# Reading a nanobody interface on a DUF600 family protein

The target is a DUF600 family protein from Microbacterium, and the binder is a nanobody, a single antibody domain that makes contact through three loops, CDR1 to CDR3.

Target sequence: MSSDVTADLIRALIENMKGASDDWETLAMVIDFSGGRFSGTHGYAYAPSGVISAVASRPSAIRPAVNAYIEDHYQPGAALPVAILVQFDRTKGEFEVTFEDSDASRWKVTPANIDEIREKLRPSFA

Starting nanobody sequence: QVQLQESGGGLVQAGGSLRLSCAASGRTSSIKVMGWFRQAPGKEREFVATIRWNDGSTYYTDSVKGRFTISRDNAKNTVYLQMNSLKPDDTAVYYCAADTIYFKDVPSEGLYYYWGQGTQVTVSS

Modelled complex:
Amino acid sequence: MSSDVTADLIRALIENMKGASDDWETLAMVIDFSGGRFSGTHGYAYAPSGVISAVASRPSAIRPAVNAYIEDHYQPGAALPVAILVQFDRTKGEFEVTFEDSDASRWKVTPANIDEIREKLRPSFA
Amino acid sequence: QVQLQESGGGLVQAGGSLRLSCAASGRTSSIKVMGWFRQAPGKEREFVATIRWNDGSTYYTDSVKGRFTISRDNAKNTVYLQMNSLKPDDTAVYYCAADTIYFKDVPSEGLYYYWGQGTQVTVSS
């Protein structure tokens, strides 16, 4: 059996995701590495109807895929990112993965920024 | 939770035709893409054709364009590969593959999670 670590990660995030409306089309999921190790996820799913849903994927269910992704992209002992943003459009089949290495606040959601951050994270593929 | 079973392989003379079938069972409502790969003796498994379940769009490797047609029967959860103008170079084990996620990129075997056991196609000169 051959596998693609990025495809495996996206599949795990989606299959273990809670909170999305049935008609969701795009996804922005932040994988958090606070404290130097995988600690969880948060994100949003966006429907063509305009509905934006807060989503997360259960950490225990996705940990093997997250670990495999990190092992493929980082050598042992290398500094890990503080967060990884996975954006996906399931209609177009397009994705983008963005690594944040230093600014732990970049994609953090607060009561003050929730309306802005949901739009900032919205996938926009050319 | 998806099982794939190929059928329709066999021996055929060059220039002939053969139709492969792949029936899916289990959680078939989760399938978003299905396709065919093949592996000749001593070679790596290579992509042949794929079909997107939702809109029926297809993609073929260059060596089979115009000769092979992938199609689907949603009611039977089955995909077909119609192979025309067969050449000895088409001799291989043909594998059905499926996944629950559609990716736009050129298909590679790493993009497919579910696999059948394969069916032999032999094209004699």
């Amino acid at each position: 059996m051959s596998s693609d670590v990025t495809a495996d990660l996206i599949r795990a995030l989606i299959e273990n995701m809670k909170g999305a409306s049935d008609d969701w089309e795009t996804l922005a999921m932040v994988i958090d590495f606070s404290g130097g190790r995988f600690s969880g996820t948060h994100g949003y799913a966006y429907a063509p109807s305009g509905v934006i849903s807060a989503v997360a994927s259960r950490p225990s269910a996705i940990r093997p895929a997250v670990n495999a992704y990190i092992e493929d992209h980082y050598q042992p002992g290398a500094a890990l990112p503080v967060a990884i943003l996975v954006q996906f459009d399931r209609t177009k089949g397009e994705f983008e993965v963005t690594f944040e290495d230093s600014d732990a606040s970049r994609w953090k959601v607060t009561p003050a920024n929730i309306d802005e951050i949901r739009e900032k994270l919205r996938p926009s593929f050319a | 939770q998806v099982q794939l079973q190929e059928s329709g392989g066999g021996l055929v003379q060059a220039g002939g035709s053969l139709r492969l079938s792949c029936a899916a069972s289990g959680r078939t409502s989760s399938i978003k893409v299905m396709g065919w790969f093949r592996q000749a003796p001593g070679k790596e498994r290579e992509f042949v054709a794929t079909i997107r379940w939702n809109d029926g769009s297809t993609y073929y490797t260059d060596s089979v364009k115009g000769r092979f047609t992938i199609s689907r029967d949603n009611a039977k959860n089955t995909v077909y590969l119609q192979m025309n103008s067969l050449k000895p170079d088409d001799t291989a084990v043909y594998y059905c593959a499926a996944d629950t996620i559609y990716f736009k990129d050129v298909p590679s075997e790493g993009l497919y999670y579910y696999w059948g056991q394969g069916t032999q196609v032999t094209v004699s000169s």

Both chains are numbered sequentially from their first residue. Every structure and every outcome here is computed by a prediction model; no assay has measured any of this binding.

## The site and the first contacts of CDR3

The target offers two surfaces side by side. One is helical, running from Ser3 to Ile14, with acidic Asp4 and Asp8, small Ala7, greasy Ile10 and Ile14, and basic Arg11. The other is a pair of strand segments, with Phe88 and Phe95, joined by a loop that carries Thr91 and Lys92. The nanobody's CDR3 supplies most of the contacts, and CDR2 reaches Thr91. The starting nanobody is the first reference, and each variant is compared with the reference of its moment.

Start with binder Asp99 in CDR3, which forms a salt bridge with target Arg11. After a mutation to threonine in place of Asp99, how well does this binder bind? Probably less well than before. The model no longer places residue 99 reliably, so its new contacts can't be read. A likely reason is charge: threonine is neutral and cannot pair with Arg11. The reference keeps Asp99.

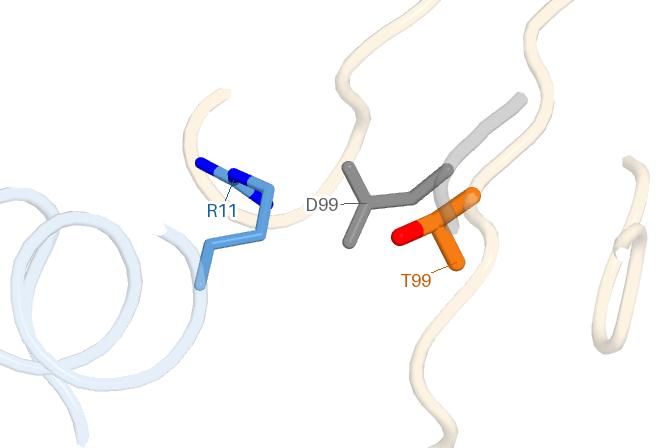
Threonine in place of Asp99, near target Arg11; the old side chain is gray, the new one orange and the target blue. The close-ups each come from a single predicted structure, whose polar contacts are dashed; the discussion ignores those that don't recur across predictions.

The next variant carries four mutations: serine in place of Asn54 in CDR2, and, in CDR3, phenylalanine in place of Tyr102, arginine in place of Gly110 and asparagine in place of Tyr113. Asn54 has no lasting contact. Tyr102 lies against target Lys92 and Gly93, Gly110 shares a backbone hydrogen bond with Asp4, and Tyr113 rests on Arg11. Do these mutations compromise binding relative to the reference? No, the prediction is an improvement. Phe102 keeps its predecessor's contacts, Arg110 gains a salt bridge with target Asp8, and Asn113 only grazes Arg11 and Glu15. The whole pose also shifts, bringing binder Val106 against Ser3 and Phe95. The new charge pair may well help, but the four mutations can't be separated. All four enter the reference.

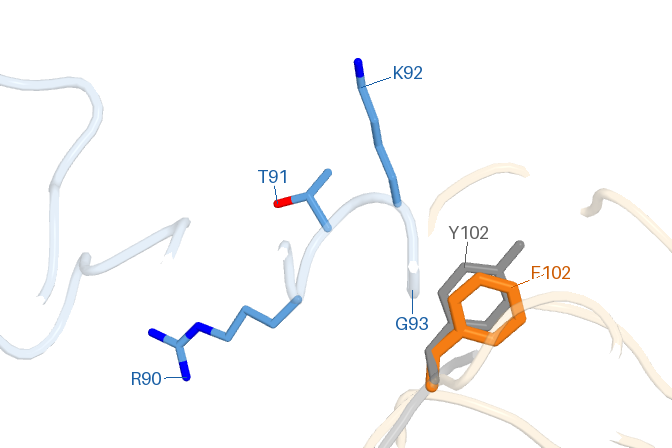
Phenylalanine in place of Tyr102, beside target Arg90, Thr91, Lys92 and Gly93.

In this new pose, binder Leu111 touches target Ala7 with its side chain, while its backbone hydrogen-bonds to Arg11. Is binding tighter or looser with valine in place of Leu111? Neither, really, by the model's estimate. Valine loses the Ala7 contact but keeps the backbone bond, which suggests that the leucine's extra bulk contributes little here. The reference keeps leucine.

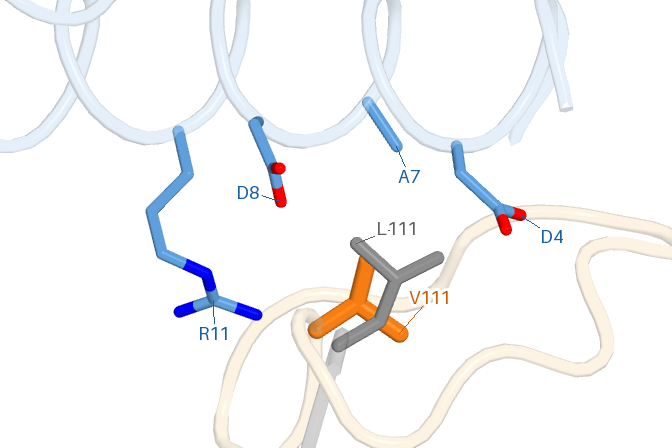
Valine in place of Leu111, near target Asp4, Ala7, Asp8 and Arg11.

## CDR2 and the Thr91–Lys92 loop

Binder Arg52 reaches out from CDR2 and hydrogen-bonds to the backbone of target Thr91. What does threonine in place of Arg52 do to the binding? It is predicted to enhance it, even though Thr52 has no lasting contact of its own. Binder Phe103 now also rests on Arg11, but the contacts don't fully explain the gain. Perhaps it helps to remove a positive charge from the neighborhood of target Lys92. Thr52 joins the reference.

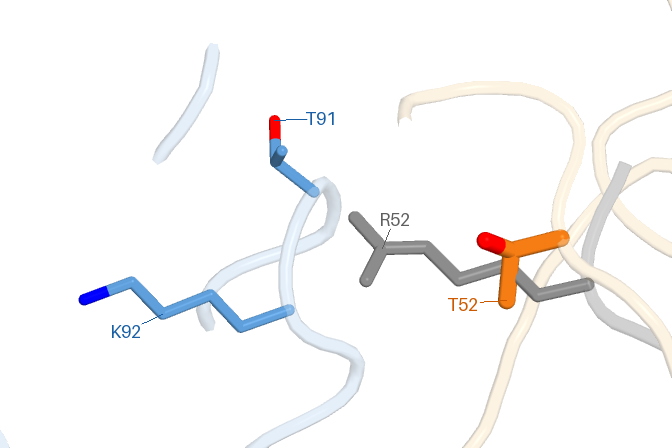
Threonine in place of Arg52, near target Thr91 and Lys92.

## The later half of CDR3, facing the acidic helix

Back at position 111, the reference still has leucine, touching Ala7 and bonded through its backbone to Arg11. What happens to binding of the target when the binder carries phenylalanine in place of Leu111? It probably deteriorates, and by a large margin. Phe111 does touch Asp4 and Ala7, but the backbone bond to Arg11 is gone, and Val106 loses its contacts with Asp4 and Phe95. The large aromatic ring probably fits only by disturbing its neighbors. Leu111 stays.

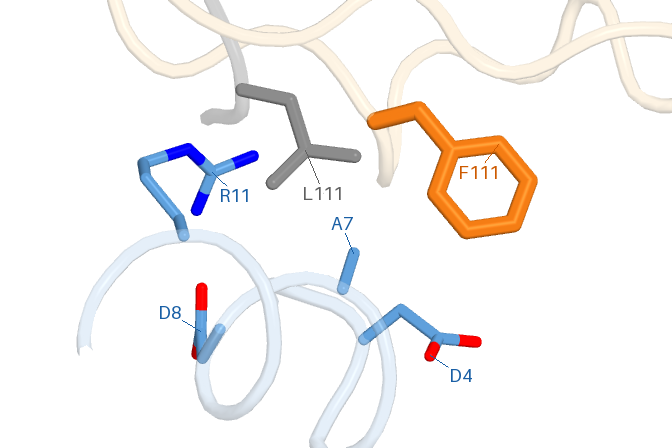
Phenylalanine in place of Leu111, near target Asp4, Ala7, Asp8 and Arg11.

Next door, binder Arg110 holds its salt bridge with target Asp8. If lysine takes the place of Arg110, the positive charge remains. How well does this binder bind? Probably less well than before. Lys110 lies against Asp4 without forming the salt bridge to Asp8, and Val106 again loses Asp4 and Phe95. A positive charge alone seems not to be enough here; the larger, differently shaped arginine suits the spot better. Arg110 stays.

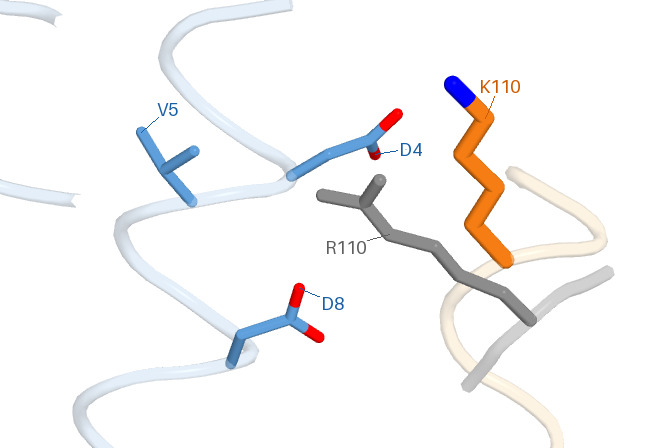
Lysine in place of Arg110, near target Asp4, Val5 and Asp8.

Val106 itself sits against target Ser3, Asp4 and Phe95. Does proline in place of Val106 compromise binding relative to the reference? Yes, the model expects it to. Pro106 makes no lasting contact with the target, and Phe103 loses its touch on Arg11. Proline's rigid ring probably restricts the loop, costing it these contacts. Valine stays.

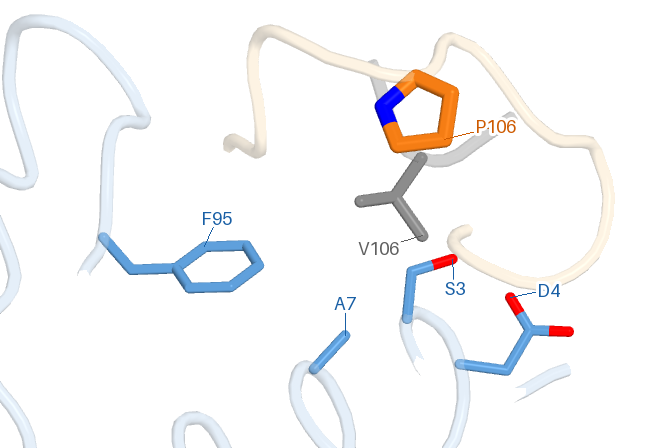
Proline in place of Val106, near target Ser3, Asp4, Ala7 and Phe95.

One more variant at position 111 puts histidine in place of Leu111, the residue that touches Ala7 and bonds through its backbone to Arg11. Tighter or looser? Tighter, according to the prediction. His111 keeps both of those contacts and adds a hydrogen bond to target Asp4, although Phe103 gives up its contact with Arg11. A polar ring beside an acidic residue is a plausible source of the gain. His111 joins the reference.

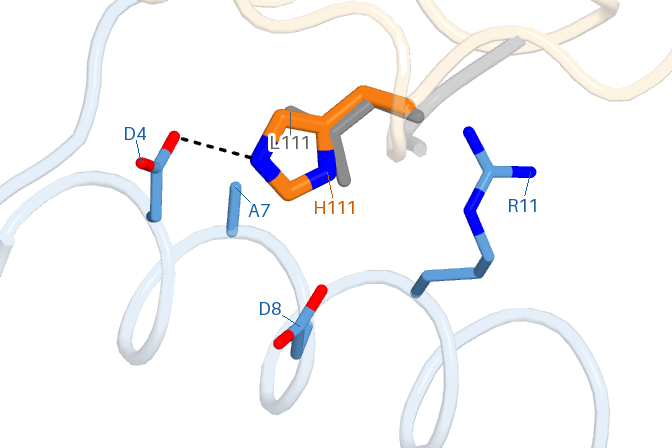
Histidine in place of Leu111, near target Asp4, Ala7, Asp8 and Arg11.

## The greasy pocket and the charged rim

Binder Ile101 fills a space between target Arg11, Ile14 and Phe88. What does methionine in place of Ile101 do to the binding? It is predicted to impair it severely. The model can't settle on a placement, so no contacts are available to explain the loss. Methionine is also hydrophobic, so the difference may lie in its longer, more flexible shape. Ile101 stays.

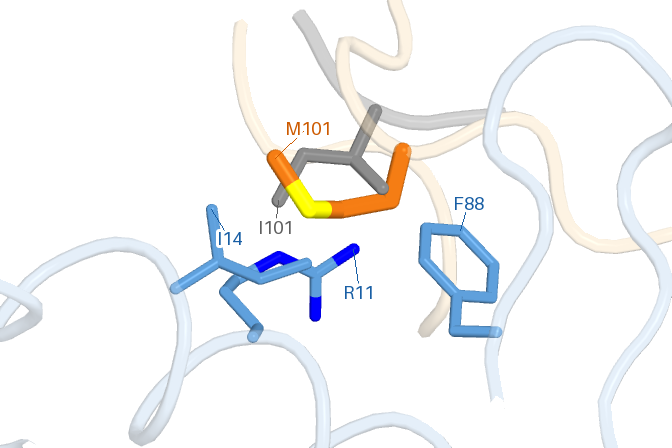
Methionine in place of Ile101, near target Arg11, Ile14 and Phe88.

Now four mutations arrive together: arginine in place of Ser54, glutamate in place of Asp99, asparagine in place of Phe102 and methionine in place of Arg110. In the reference, Ser54 lightly touches Thr91, Asp99 pairs with Arg11, Phe102 covers Lys92 and Gly93, and Arg110 pairs with Asp8. What happens to binding of the target? It probably deteriorates greatly, again without a trustworthy pose. Methionine has no charge to offer Asp8, and asparagine has no aromatic ring, but the blame can't be divided. The reference is unchanged.

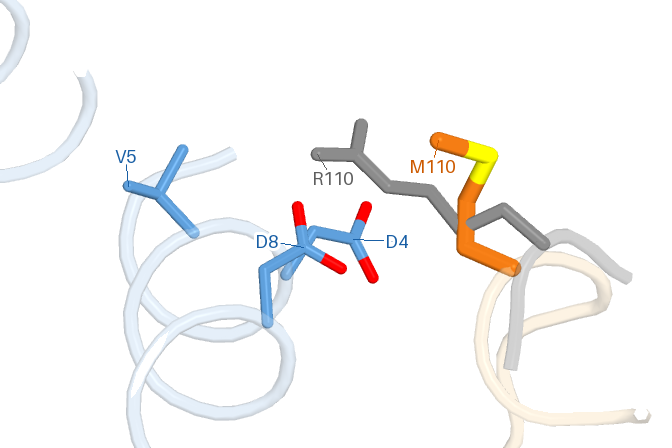
Methionine in place of Arg110, laid onto the earlier design's pose near target Asp4, Val5 and Asp8.

Another group touches some of the same positions: tyrosine in place of Asp99, methionine in place of Phe102, asparagine in place of Arg110 and phenylalanine in place of His111. The histidine being replaced bonds to Asp4 and touches Ala7; the other three hold the contacts just described. How well does this binder bind? Probably far less well than before, with no dependable pose. Both salt-bridging charges are removed at once, a likely contributor, though no single mutation can be held responsible. None is kept.

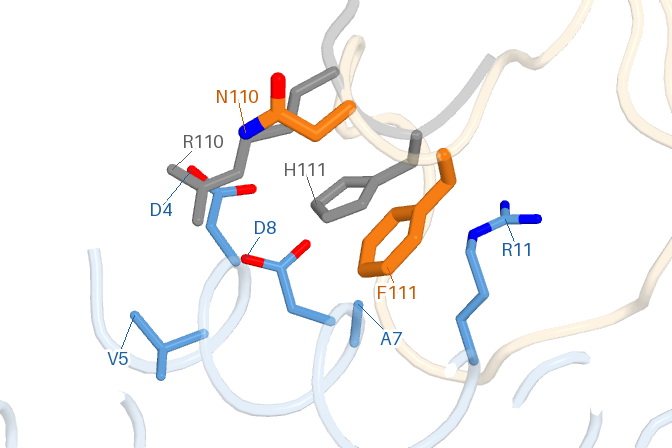
Phenylalanine in place of His111 and asparagine in place of Arg110, laid onto the earlier design's pose near target Asp4, Val5, Ala7, Asp8 and Arg11.

What about alanine in place of Ser54, proline in place of Asp99, leucine in place of Phe102 and arginine in place of Asn113, the last of which only grazes Arg11 and Glu15? Does this set compromise binding relative to the reference? Yes, heavily, by the model's reckoning, and the pose is again unreliable. Proline can't replace aspartate's charge opposite Arg11, while a new arginine at 113 brings like charge near it. Either could matter; the group doesn't tell which. The reference stands.

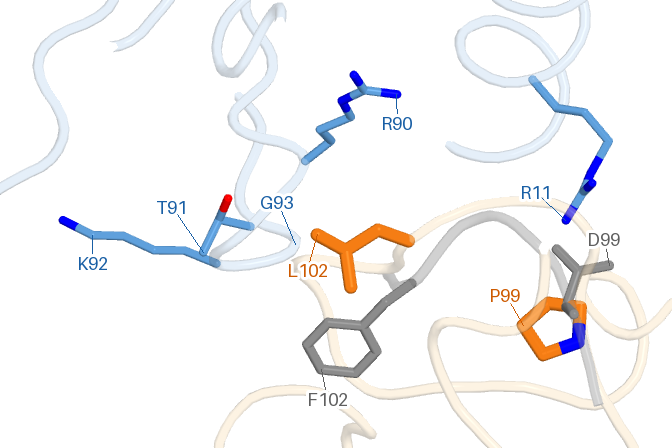
Leucine in place of Phe102 and proline in place of Asp99, laid onto the earlier design's pose near target Arg11, Arg90, Thr91, Lys92 and Gly93.

A further group begins at binder Lys104, which shares backbone hydrogen bonds with target Gly93 and forms a salt bridge with Glu94. The mutations are glycine in place of Lys104, glycine in place of Arg110, isoleucine in place of His111 and phenylalanine in place of Asn113. Tighter or looser? Much looser, the model predicts, with no placement to trust. The glycines remove the charged partners of Glu94 and Asp8, a probable part of the loss, but the four effects remain tangled. Nothing carries over.

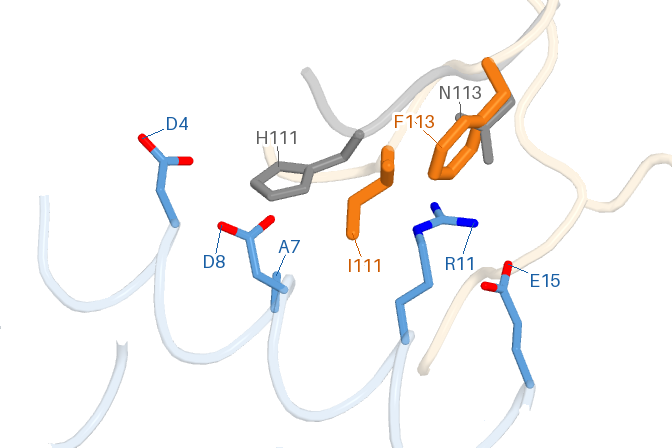
Isoleucine in place of His111 and phenylalanine in place of Asn113, laid onto the earlier design's pose near target Asp4, Ala7, Asp8, Arg11 and Glu15.

## The middle of CDR3 and the residues around it

Binder Thr100 has only a light touch on target Arg11. What does aspartate in place of Thr100 do to the binding? It is predicted to enhance it. Asp100 shows no lasting contact, so the contacts don't explain the gain; a negative charge in the vicinity of Arg11 may help from a distance. Asp100 joins the reference.

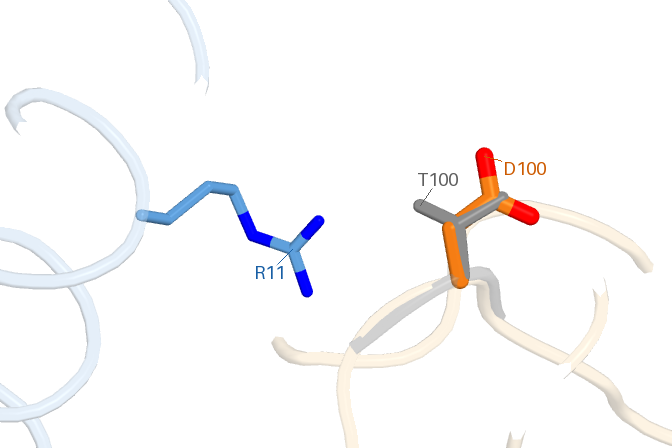
Aspartate in place of Thr100, near target Arg11.

Binder Phe103 is surrounded by target Ala7, Ile10, Phe88 and Phe95. What happens to binding of the target when the binder carries proline in place of Phe103? It probably deteriorates sharply, and the pose can't be relied on. Proline is much smaller and not aromatic, so it probably can't fill the same greasy space. Phe103 stays.

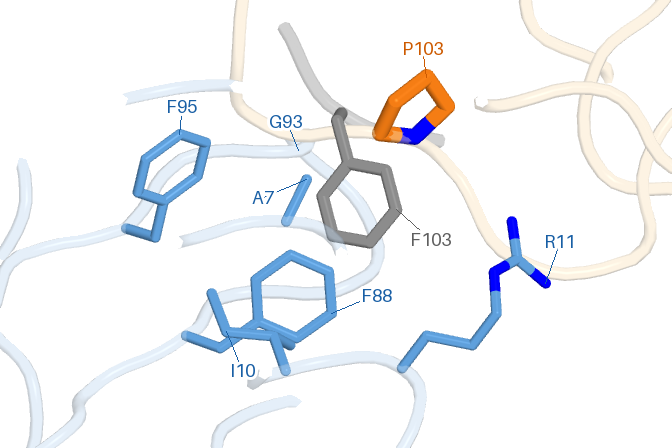
Proline in place of Phe103, laid onto the earlier design's pose near target Ala7, Ile10, Arg11, Phe88, Gly93 and Phe95.

Finally, consider four residues that make no lasting contact with the target: alanine replaces Lys32 in CDR1, and in CDR3 glycine replaces Asp105, threonine replaces Pro107 and lysine replaces Glu109. How well does this binder bind? Probably better than before. The new residues don't touch the target either. Ser54 now rests against Thr91, while Val106 loses Asp4. These small shifts don't clearly explain the gain, and it can't be assigned to any one mutation. All four are kept.

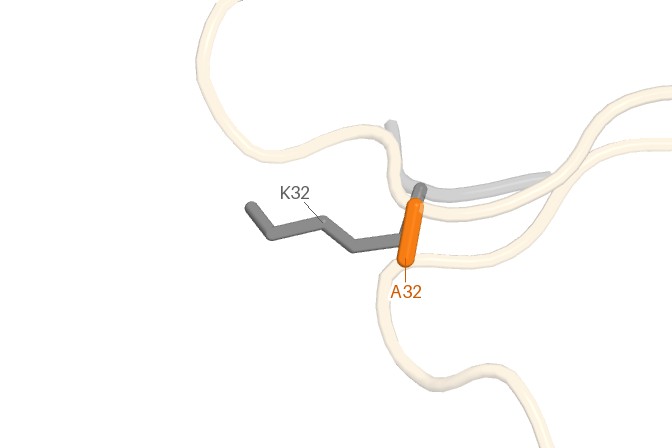
Alanine in place of Lys32, with no target residue close enough to be drawn.

This last variant is the best overall, and is predicted to bind far better than the starting nanobody.

Final nanobody sequence: QVQLQESGGGLVQAGGSLRLSCAASGRTSSIAVMGWFRQAPGKEREFVATITWSDGSTYYTDSVKGRFTISRDNAKNTVYLQMNSLKPDDTAVYYCAADDIFFKGVTSKRHYNYWGQGTQVTVSS

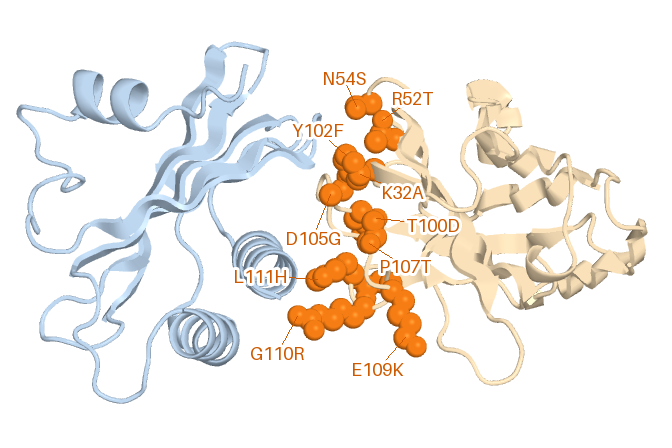
The whole final complex, with the target pale blue, the binder pale orange and the side chains that differ from the start as orange spheres.

## What this target wants from a binder

The predictions favor a CDR3 that carries the interface, with a greasy center and charges matched around it. At the center, Phe103 fills the space among Ala7, Ile10, Phe88 and Phe95, and Ile101 sits by Ile14 and Phe88. Replacing either, even with hydrophobic methionine at 101, is predicted to be very costly. Val106 adds a smaller hydrophobic contact, and proline is disfavored both there and at 103.

Around that center, the target's charges call for opposites. Position 99 favors aspartate facing Arg11, and position 110 favors arginine facing Asp8, where lysine falls short. Lys104 pairs with Glu94, though its only replacement came within a group. Position 111 favors histidine beside Asp4, tolerates leucine or valine less favorably, and is poorly served by phenylalanine.

Other preferences are less certain. Phenylalanine suits position 102 beside Lys92 and Gly93, but every change there came with others, as did those at 54 and 113. Threonine at 52 and aspartate at 100 are each favored on their own, without a contact that shows why. On these predictions, a binder should avoid losing its charge pairs, crowding position 111 with a large aromatic ring, or putting proline where CDR3 meets the greasy pocket.